# Editing an antibody Fv against UPF0231 protein NT01EI_0766

The target is the UPF0231 protein NT01EI_0766 from Edwardsiella ictaluri.

Target sequence: MDYEFRHDIGGQVIALFSMGHEAVGHWLNEEVKGDLALLSRIEQEAAALKGSERQWQLEGHEYTLWLDSEEVMVRANQLALESDELDDGMRYYDEESLSLCGLEDFLQVLTRYRSFIQQH

Its site combines strands bearing hydrophobic and charged side chains with neighboring loops and helices rich in acidic residues.

Starting Fv: VH: EVQLLESGGGLVQPGGSLRLSCAASGFTFKRSFMSWVRQAPGKGLEWVSSIYVSWNVVYYADSVKGRFTISRDNSKNTLYLQMNSLRAEDTAVYYCARDVRLGSGSKDELQVWGQGTTVTVSS VL: QAVLTQPASLSASPGASASLTCTLRSGKSGRIGAVYWYQQKPGSPPQYLLRYSDFGGKQQGSGVPSRFSGSKDASANAGILLISGLQSEDEADYYCMIYIRGRSVFGGGTKLTVL

Modelled complex:
């Protein structure tokens, strides 16, 4: 995964992801927003999944996170997209609404995000 | 090599049911998005349904929601489409596809389509 | 109004280039992202050609010649399939597709005639 963390003009942390993983960045920016306790909870749930076939999810306002012992999916919620039409009130309708990545890669992202927030 | 083989099409009366199967080989089935796409005679492609096999995360086109059910059997590497309350407008060739998206992790994985199975809904 | 619009037909001469457009409906939301292209010849299933996305999101399908390439026109909110050095076997129907919140959305298709 290609990504970086930086501060915007207003000093807020921005995660920027590319190559089809933009949804991970959006989830960090819209749902996590620097909440380190949430990251710790997710890391604990991921550790509890090792060696099992169990799944865990975290539904946010705009994005849902899905975990199992091997993979992570970040997916935009679809409450406004029950039809094939993309009319008034739509936020976006491109591939930025879904990302799949390996669990180890995702946990490394969380580690680097925590480090960036705590050291900068 | 990646192979997809559909079966289960046929002639059925309106209101009837069919179950389509798609036998898959040559890739890690449980870690794949799989899709059904249909094409009515003389018409374009219409997406029907998708599944992320491992988590049973499913999507349906509005035209089939409530009537069609996508599913799989990981032990048989087989994708299914259960079609109930069939209508004349469901008449089409139904294709099974390995649905590879940007961001799925491997540049060597390509989208692959099956040969299709024909469903005809007629009295 | 269709979500993805493709011209119904296009004609071009052998040896020339064809530029097939796939326009995402303009409105209050969304810009076109990665665009997937398919070729379908009469009596055959669709065949995956390629995917184009900016900044390294390109993928060429198995056995697809390099004379097939993708691009985007951001001002028109459109994906473009370019076929250079047109050959008679390129006469086919061409579909574009994008993903929107986990769903696939196909364009209506373009019939390319090589004359």
């Amino acid at each position: 995964m290609d990504y970086e963390f930086r501060h915007d003009i207003g000093g807020q942390v921005i995660a920027l992801f590319s190559m089809g993983h933009e949804a991970v960045g959006h989830w960090l920016n819209e749902e996590v927003k620097g909440d380190l306790a949430l990251l710790s909870r997710i890391e604990q749930e991921a550790a509890a999944l090792k060696g099992s076939e169990r799944q865990w999810q975290l539904e946010g306002h705009e994005y849902t996170l899905w975990l199992d012992s091997e993979e992570v999916m970040v997916r935009a919620n679809q409450l406004a997209l029950e039809s094939d039409e993309l009319d008034d009130g739509m936020r976006y309708y491109d591939e930025e609404s879904l990302s799949l990545c390996g669990l180890e890669d995702f946990l490394q992202v969380l580690t680097r995000y925590r480090s960036f927030i705590q050291q900068h | 090599e990646v192979q997809l083989l559909e079966s289960g099409g046929g002639l059925v009366q309106p209101g009837g049911s069919l179950r389509l199967s798609c036998a898959a080989s040559g890739f890690t089935f449980k870690r794949s998005f799989m899709s059904w796409v249909r094409q009515a005679p003389g018409k374009g492609l219409e997406w029907v349904s998708s599944i992320y096999v491992s988590w049973n995360v499913v999507y349906y086109a509005d035209s089939v929601k409530g009537r069609f059910t996508i599913s799989r059997d990981n032990s048989k590497n087989t994708l299914y489409l259960q079609m109930n309350s069939l209508r004349a407008e469901d008449t089409a060739v139904y294709y099974c596809a390995r649905d590879v998206r940007l961001g799925s992790g491997s540049k060597d994985e390509l989208q692959v389509w099956g040969q299709g199975t024909t469903v005809t809904v007629s009295s | 109004q269709a979500v993805l619009t493709q011209p119904a037909s296009l004609s071009a001469s052998p040896g020339a280039s064809a530029s097939l457009t796939c326009t995402l409906r303009s409105g209050k939301s969304g810009r076109i992202g990665a665009v997937y292209w398919y070729q379908q010849k009469p009596g055959s299933p669709p065949q995956y050609l390629l995917r184009y996305s900016d900044f390294g999101g390109k993928q060429q399908g198995s056995g697809v010649p390099s004379r097939f390439s993708g691009s985007k026109d951001a001002s028109a909110n459109a994906g473009i399939l370019l076929i250079s050095g047109l050959q008679s076997e390129d006469e086919a129907d061409y579909y574009c597709m994008i993903y929107i919140r986990g769903r696939s959305v196909f364009g209506g298709g373009t019939k390319l005639t090589v004359l």

HC and LC mark the binder's heavy and light chains, and residues without a chain label belong to the target. Numbering runs sequentially along each chain. All structures and effects on binding come from computational prediction, not measurement.

Initially, the HC covers the strand residues W66, D68, E71, M73 and L100, while the LC reaches the stretch from Q78 to E95. Each mutant is built on, and compared with, the incumbent, the best design so far.

## LC A34Y/I100M

LC A34Y/I100M leaves predicted affinity about the same. In CDR-L1, LC Y34 rests against E95, which alanine only grazed. In CDR-L3, LC M100 keeps isoleucine's contact with L86 and adds D84 and Y92. The pose shifts and HC R31 loses its salt bridges to D68 and E71, possibly offsetting the added packing.

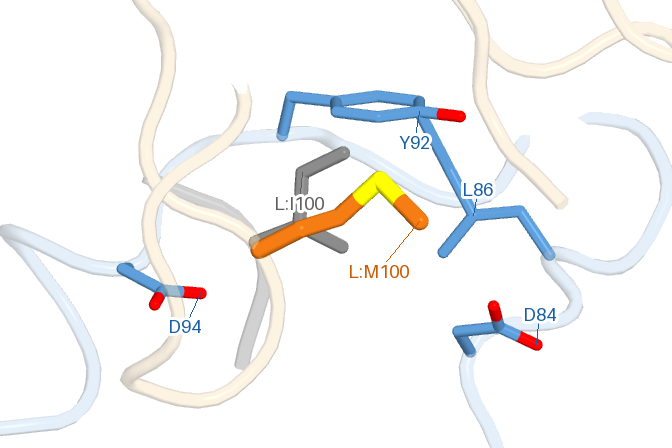
LC I100M near target D84, L86 and Y92, with the old side chain gray, the new one orange and target residues blue. Each close-up shows one of several predicted models, with close polar atoms joined by dashes; the text follows the consensus of the predictions, so the two can differ.

## HC W55F

HC W55F is predicted to boost binding and becomes the incumbent. This CDR-H2 tryptophan lies against Q55, W66, D68, E71, V72, M73 and L100. Phenylalanine keeps those neighbors and adds L67, while giving up the hydrogen bond to D68. The fit of the ring seems to matter more than that bond.

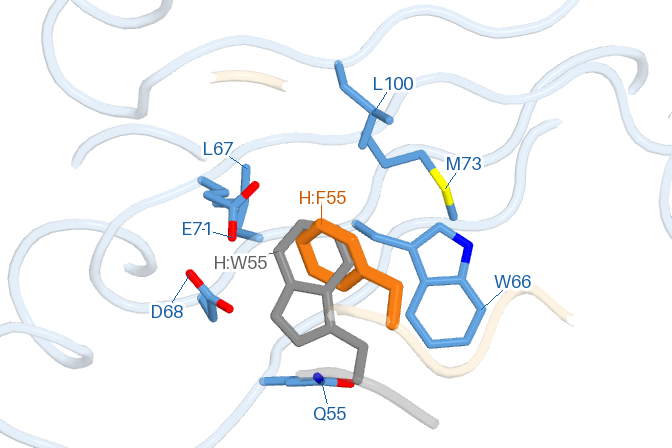
HC W55F among target Q55, W66, L67, D68 and M73.

## HC F33W/S104G with LC G33K/A34T

With HC F33W/S104G and LC G33K/A34T, the modelled interface improves, and all four edits carry forward. In CDR-H1, HC W33 covers L98 and L100 as phenylalanine did. In CDR-H3, HC G104 gives up serine's hydrogen bond to E71, while HC G103 pairs with the L100 backbone in a shifted pose.

LC K33 reaches Y93 and forms a salt bridge with E96, where glycine had no stable partner. LC T34 turns a faint contact with E95 into hydrogen bonding. Both suit an acidic surface, but no edit can be credited alone.

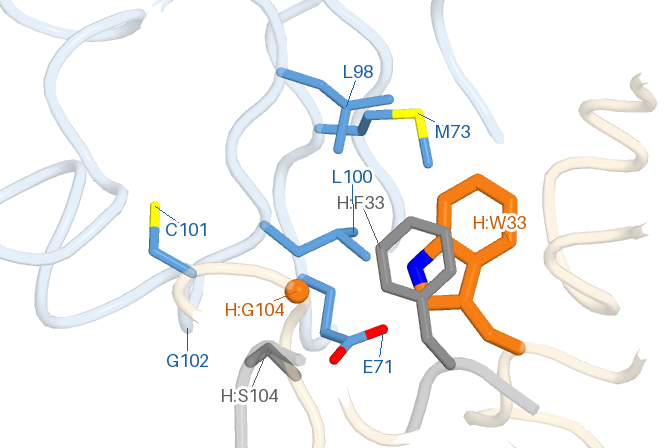
HC F33W/S104G near target E71, L98 and L100.

## LC K28I

LC K28I comes out level in the prediction. The CDR-L1 lysine only brushes D88, whereas isoleucine settles against L86. Elsewhere, the salt bridge from LC K33 to E96 disappears, so gains and losses may cancel.

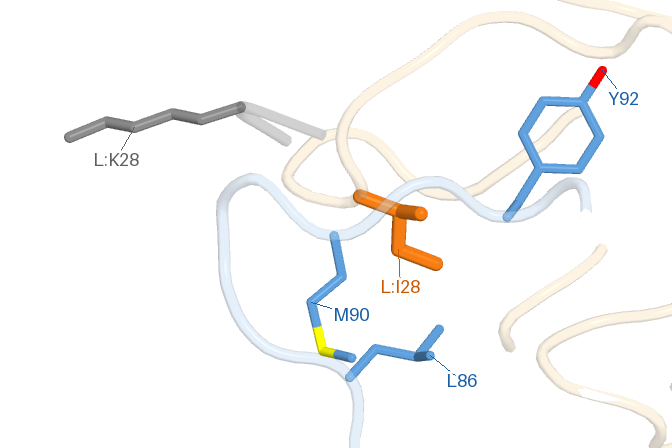
LC K28I near target L86, M90 and Y92.

## HC L102D/G105N/E109D with LC R103K

HC L102D/G105N/E109D with LC R103K makes little difference to predicted binding. HC D102 loses leucine's packing against M19, and the other edited positions have little or no contact before or after. The pose moves, loosening the HC around L100 while LC K28 gains a salt bridge to D87.

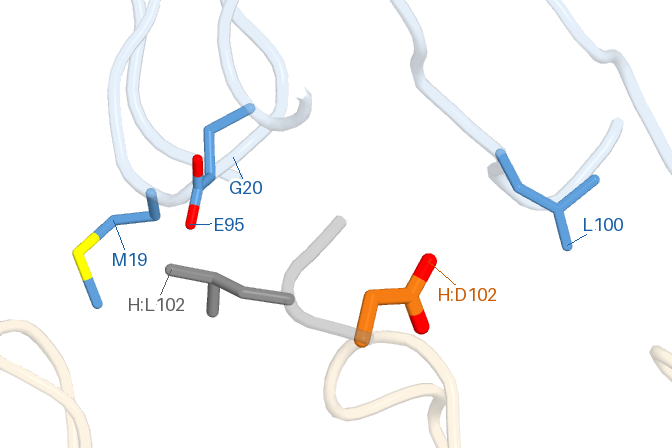
HC L102D near target M19, G20, E95 and L100.

## HC S106R

HC S106R ties with the incumbent in the prediction. Neither side chain holds a contact with the target, although the pose shifts and HC G104 bonds to the backbone of M19 and G20. Positive charge without a partner appears to offer little.

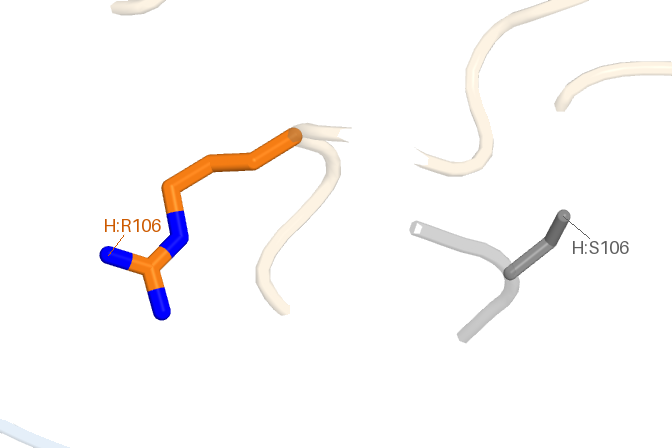
HC S106R, with no target residue near enough to draw.

## HC G105N with LC R31G

Predicted affinity holds steady with HC G105N and LC R31G. Asparagine hydrogen-bonds to the backbone of target E70 and G102, where glycine only skimmed E71 and L100, but HC G103 loses its bond to L100. LC G31 retains the backbone bond to Y93, which needs no arginine side chain.

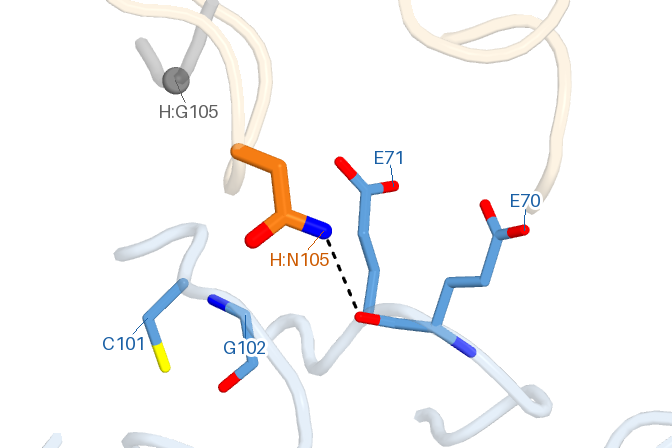
HC G105N beside target E70, E71, C101 and G102.

## HC F55S

HC F55S is predicted to diminish binding sharply. The mutant cannot be placed reliably on the target, so its contacts are unknown. Small, polar serine presumably cannot cover the surface around W66 and M73 that both tryptophan and phenylalanine occupy.

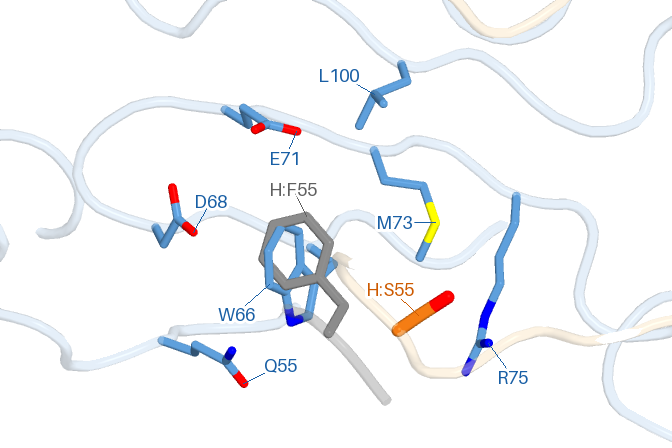
HC F55S with target W66, D68, E71, M73 and L100.

## LC K33R/T34R/G102L/R103Y

LC K33R/T34R/G102L/R103Y comes out neither ahead nor behind in the prediction. LC R33 trades Y93 and E96 for M19 and Y92, and LC R34 replaces hydrogen bonding to E95 with a salt bridge. LC L102 adds packing against L79 and L98, while LC Y103 engages E82 more closely than arginine did. The shifted pose draws HC W33 and HC F55 off L100, perhaps cancelling these additions.

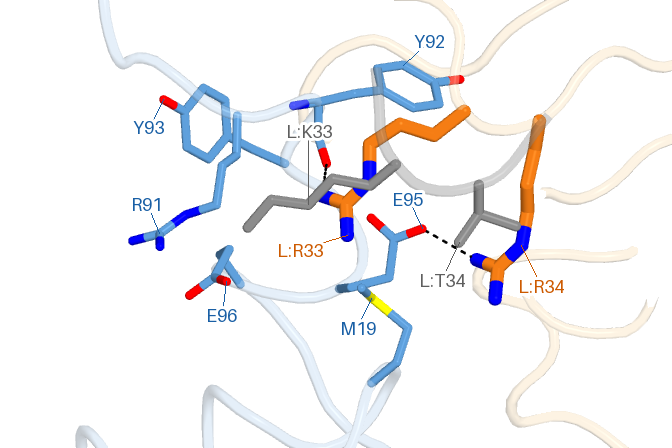
LC K33R/T34R near target M19, Y92, E95 and E96.

## HC R31D

With HC R31D, predicted affinity is much lower. The CDR-H1 arginine forms salt bridges with D68, E70 and E71. Aspartate loses them and puts a negative charge beside E71. Lost attraction and added repulsion are the likely causes, and a new bridge from HC K30 to E70 does not compensate.

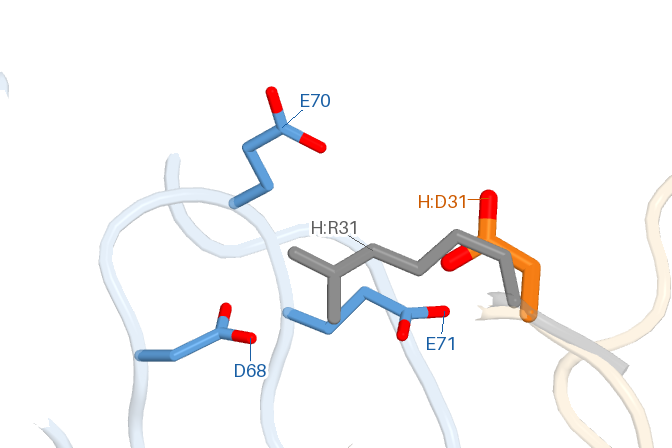
HC R31D facing target D68, E70 and E71.

## HC G105V with LC K28Y

HC G105V with LC K28Y leaves predicted binding essentially unchanged. Both replace residues that make only glancing contact. Valine lies against E71 and C101, while tyrosine meets L86, G89 and M90 and bonds to the L86 backbone. The contacts do not clearly explain why this brings no benefit.

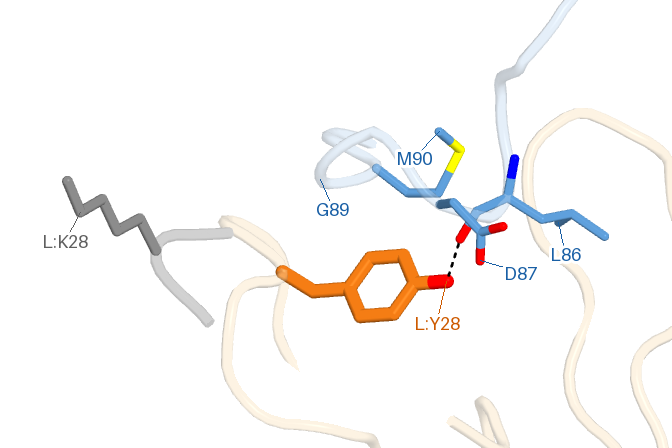
LC K28Y beside target L86, G89 and M90.

## HC W33F/V58T/G104A with LC I100L

With HC W33F/V58T/G104A and LC I100L, the modelled interface deteriorates severely. In the incumbent, HC W33 covers L98 and L100, LC I100 meets L86, and the other two positions make little or no contact. No trustworthy pose emerges for the mutant, and the loss cannot be assigned to one edit.

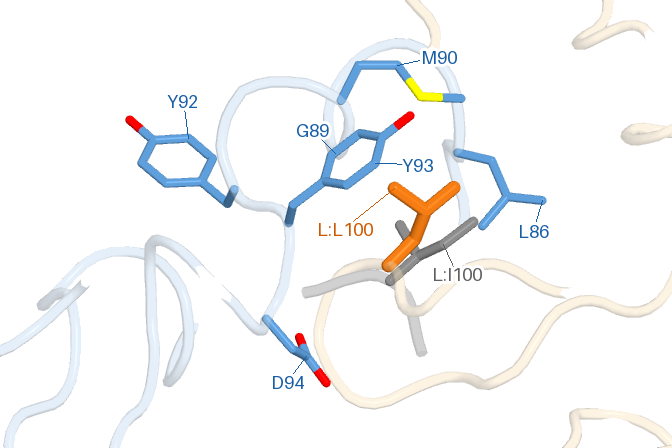
LC I100L with target L86, M90, Y92 and D94.

## HC L102H

HC L102H has no appreciable effect on predicted affinity. Histidine leaves leucine's partner M19 and only skirts E95 and L98, suggesting that hydrophobic packing from this CDR-H3 position is dispensable.

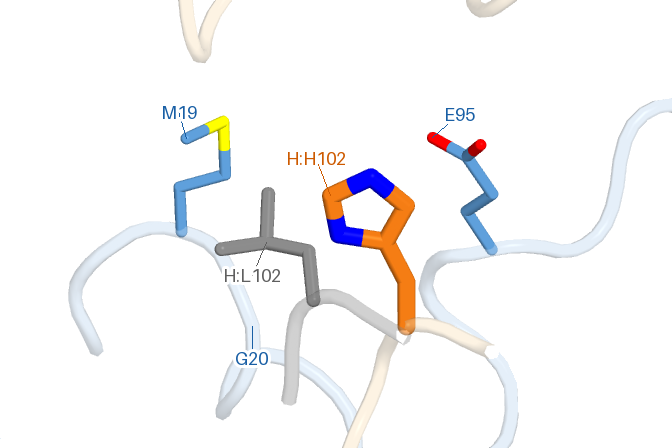
HC L102H near target M19, G20 and E95.

## HC L102D/D108G

HC L102D/D108G comes out slightly ahead in the prediction and becomes the incumbent. HC D102 gives up M19, and HC position 108 has no lasting contact as either residue. HC contacts with L100 are also lost, so the interface does not explain this small gain.

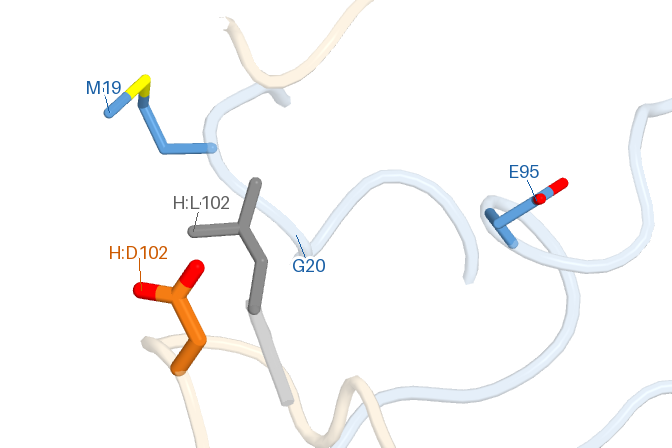
HC L102D with target M19, G20 and E95.

## HC G104S with LC G30I

Predicted affinity is higher with HC G104S and LC G30I, and both edits are kept. The restored serine, like glycine, only grazes the target, and LC position 30 stays out of steady contact. Nearby, LC I32 takes over Y93 from LC K33, which now forms salt bridges with D94 and E95. A rearranged CDR-L1 may be responsible, though neither edit is tested alone.

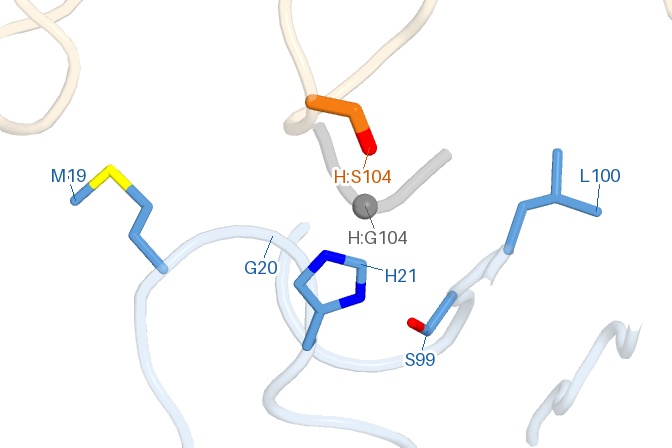
HC G104S near target M19, G20, H21 and L100.

## HC S54H with LC R103L

HC S54H with LC R103L falls far behind in the prediction. Histidine keeps serine's backbone bond to Q55 and adds hydrogen bonds to Q55 and D68, while leucine loses arginine's faint contact with S83. The pose shifts, HC F55 leaves D68 and E71, and HC Y59 loses its bond to R75. Histidine may displace the neighboring ring, but the LC edit could contribute too.

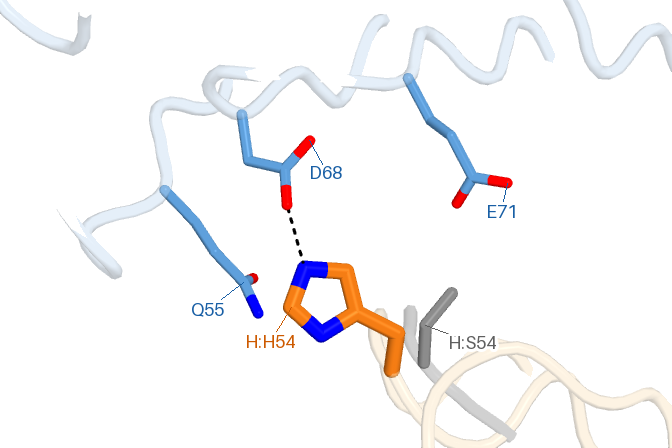
HC S54H beside target Q55, D68 and E71.

## LC F55D/I100L

LC F55D/I100L is on a par with the incumbent in the prediction. In CDR-L2, aspartate gives up phenylalanine's contact with M19 and sits near the like-charged E22. LC L100 loses L86. New packing of HC W33 against L100 and HC Y59 against L79 may compensate.

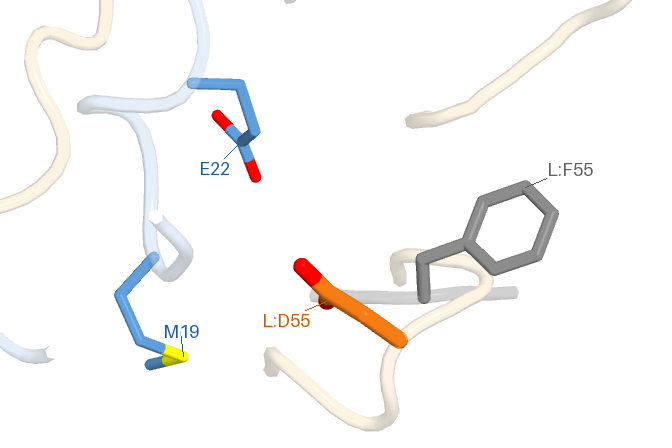
LC F55D near target M19 and E22.

## LC I100L/R103K

LC I100L/R103K is predicted to diminish binding. Leucine again loses L86, although lysine reaches D84 and the E82 backbone where arginine only brushed S83. HC K30 also loses its salt bridge to E53. Each edit has appeared in a neutral mutant, so the cost may depend on their pairing or background.

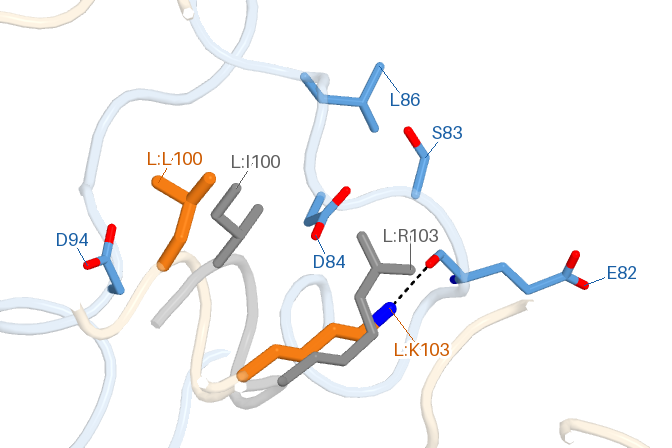
LC I100L/R103K near target E82, D84, L86 and D94.

## HC V58T/G103S with LC I100L/R103K

The modelled interface deteriorates with HC V58T/G103S and LC I100L/R103K. At previously unengaged positions, HC T58 makes a backbone bond to R75 and HC S103 lightly touches L100. In the shifted pose, LC L100 misses L86 and LC K103 has no stable partner. The LC pair shared with the preceding mutant is a plausible cause.

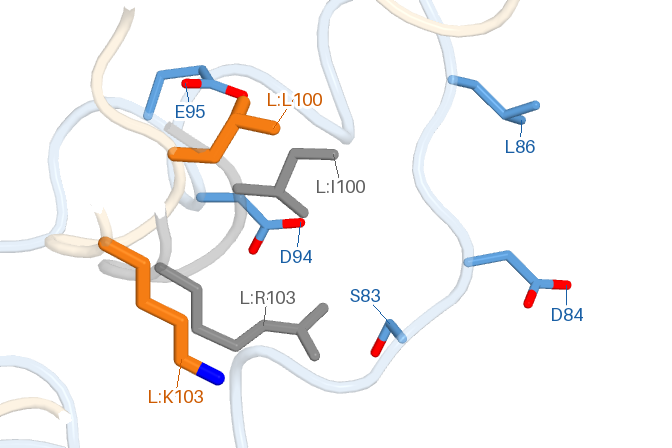
LC I100L/R103K with target S83, D84, L86 and E95.

## The resulting design

The best design is the incumbent established by HC G104S with LC G30I. It differs from the start by HC F33W/W55F/L102D/D108G and LC G30I/G33K/A34T. It comes out far ahead of the start in the prediction, with a confidently modelled interface.

Final Fv: VH: EVQLLESGGGLVQPGGSLRLSCAASGFTFKRSWMSWVRQAPGKGLEWVSSIYVSFNVVYYADSVKGRFTISRDNSKNTLYLQMNSLRAEDTAVYYCARDVRDGSGSKGELQVWGQGTTVTVSS VL: QAVLTQPASLSASPGASASLTCTLRSGKSIRIKTVYWYQQKPGSPPQYLLRYSDFGGKQQGSGVPSRFSGSKDASANAGILLISGLQSEDEADYYCMIYIRGRSVFGGGTKLTVL

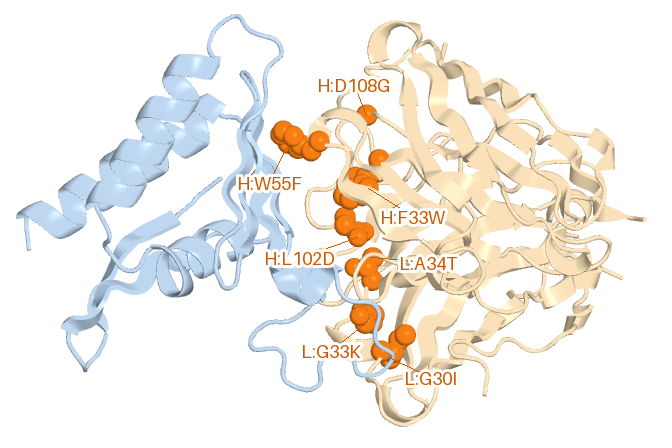
The final complex, with the target pale blue, the binder pale orange and side chains that differ from the start as orange spheres.

## What this target wants from a binder

The predictions most clearly favor an aromatic ring at HC 55 against W66 and M73, preferably phenylalanine, and arginine at HC 31 facing D68, E70 and E71. Single edits support both.

Combined edits give weaker support to tryptophan at HC 33 over L98, a small residue at HC 54, lysine at LC 33 and threonine at LC 34 near the acidic D94 to E96 stretch, and isoleucine at LC 100 against L86. HC 102, HC 105 and LC 28 tolerate varied side chains.

The predictions argue against a small polar residue at HC 55, negative charge at HC 31, HC S54H together with LC R103L, and LC I100L/R103K. Even the conservative-looking HC W33F/V58T/G104A with LC I100L fares badly. Extra contacts at the margins often leave predicted affinity unchanged, so preserving the aromatic and charged anchors comes first.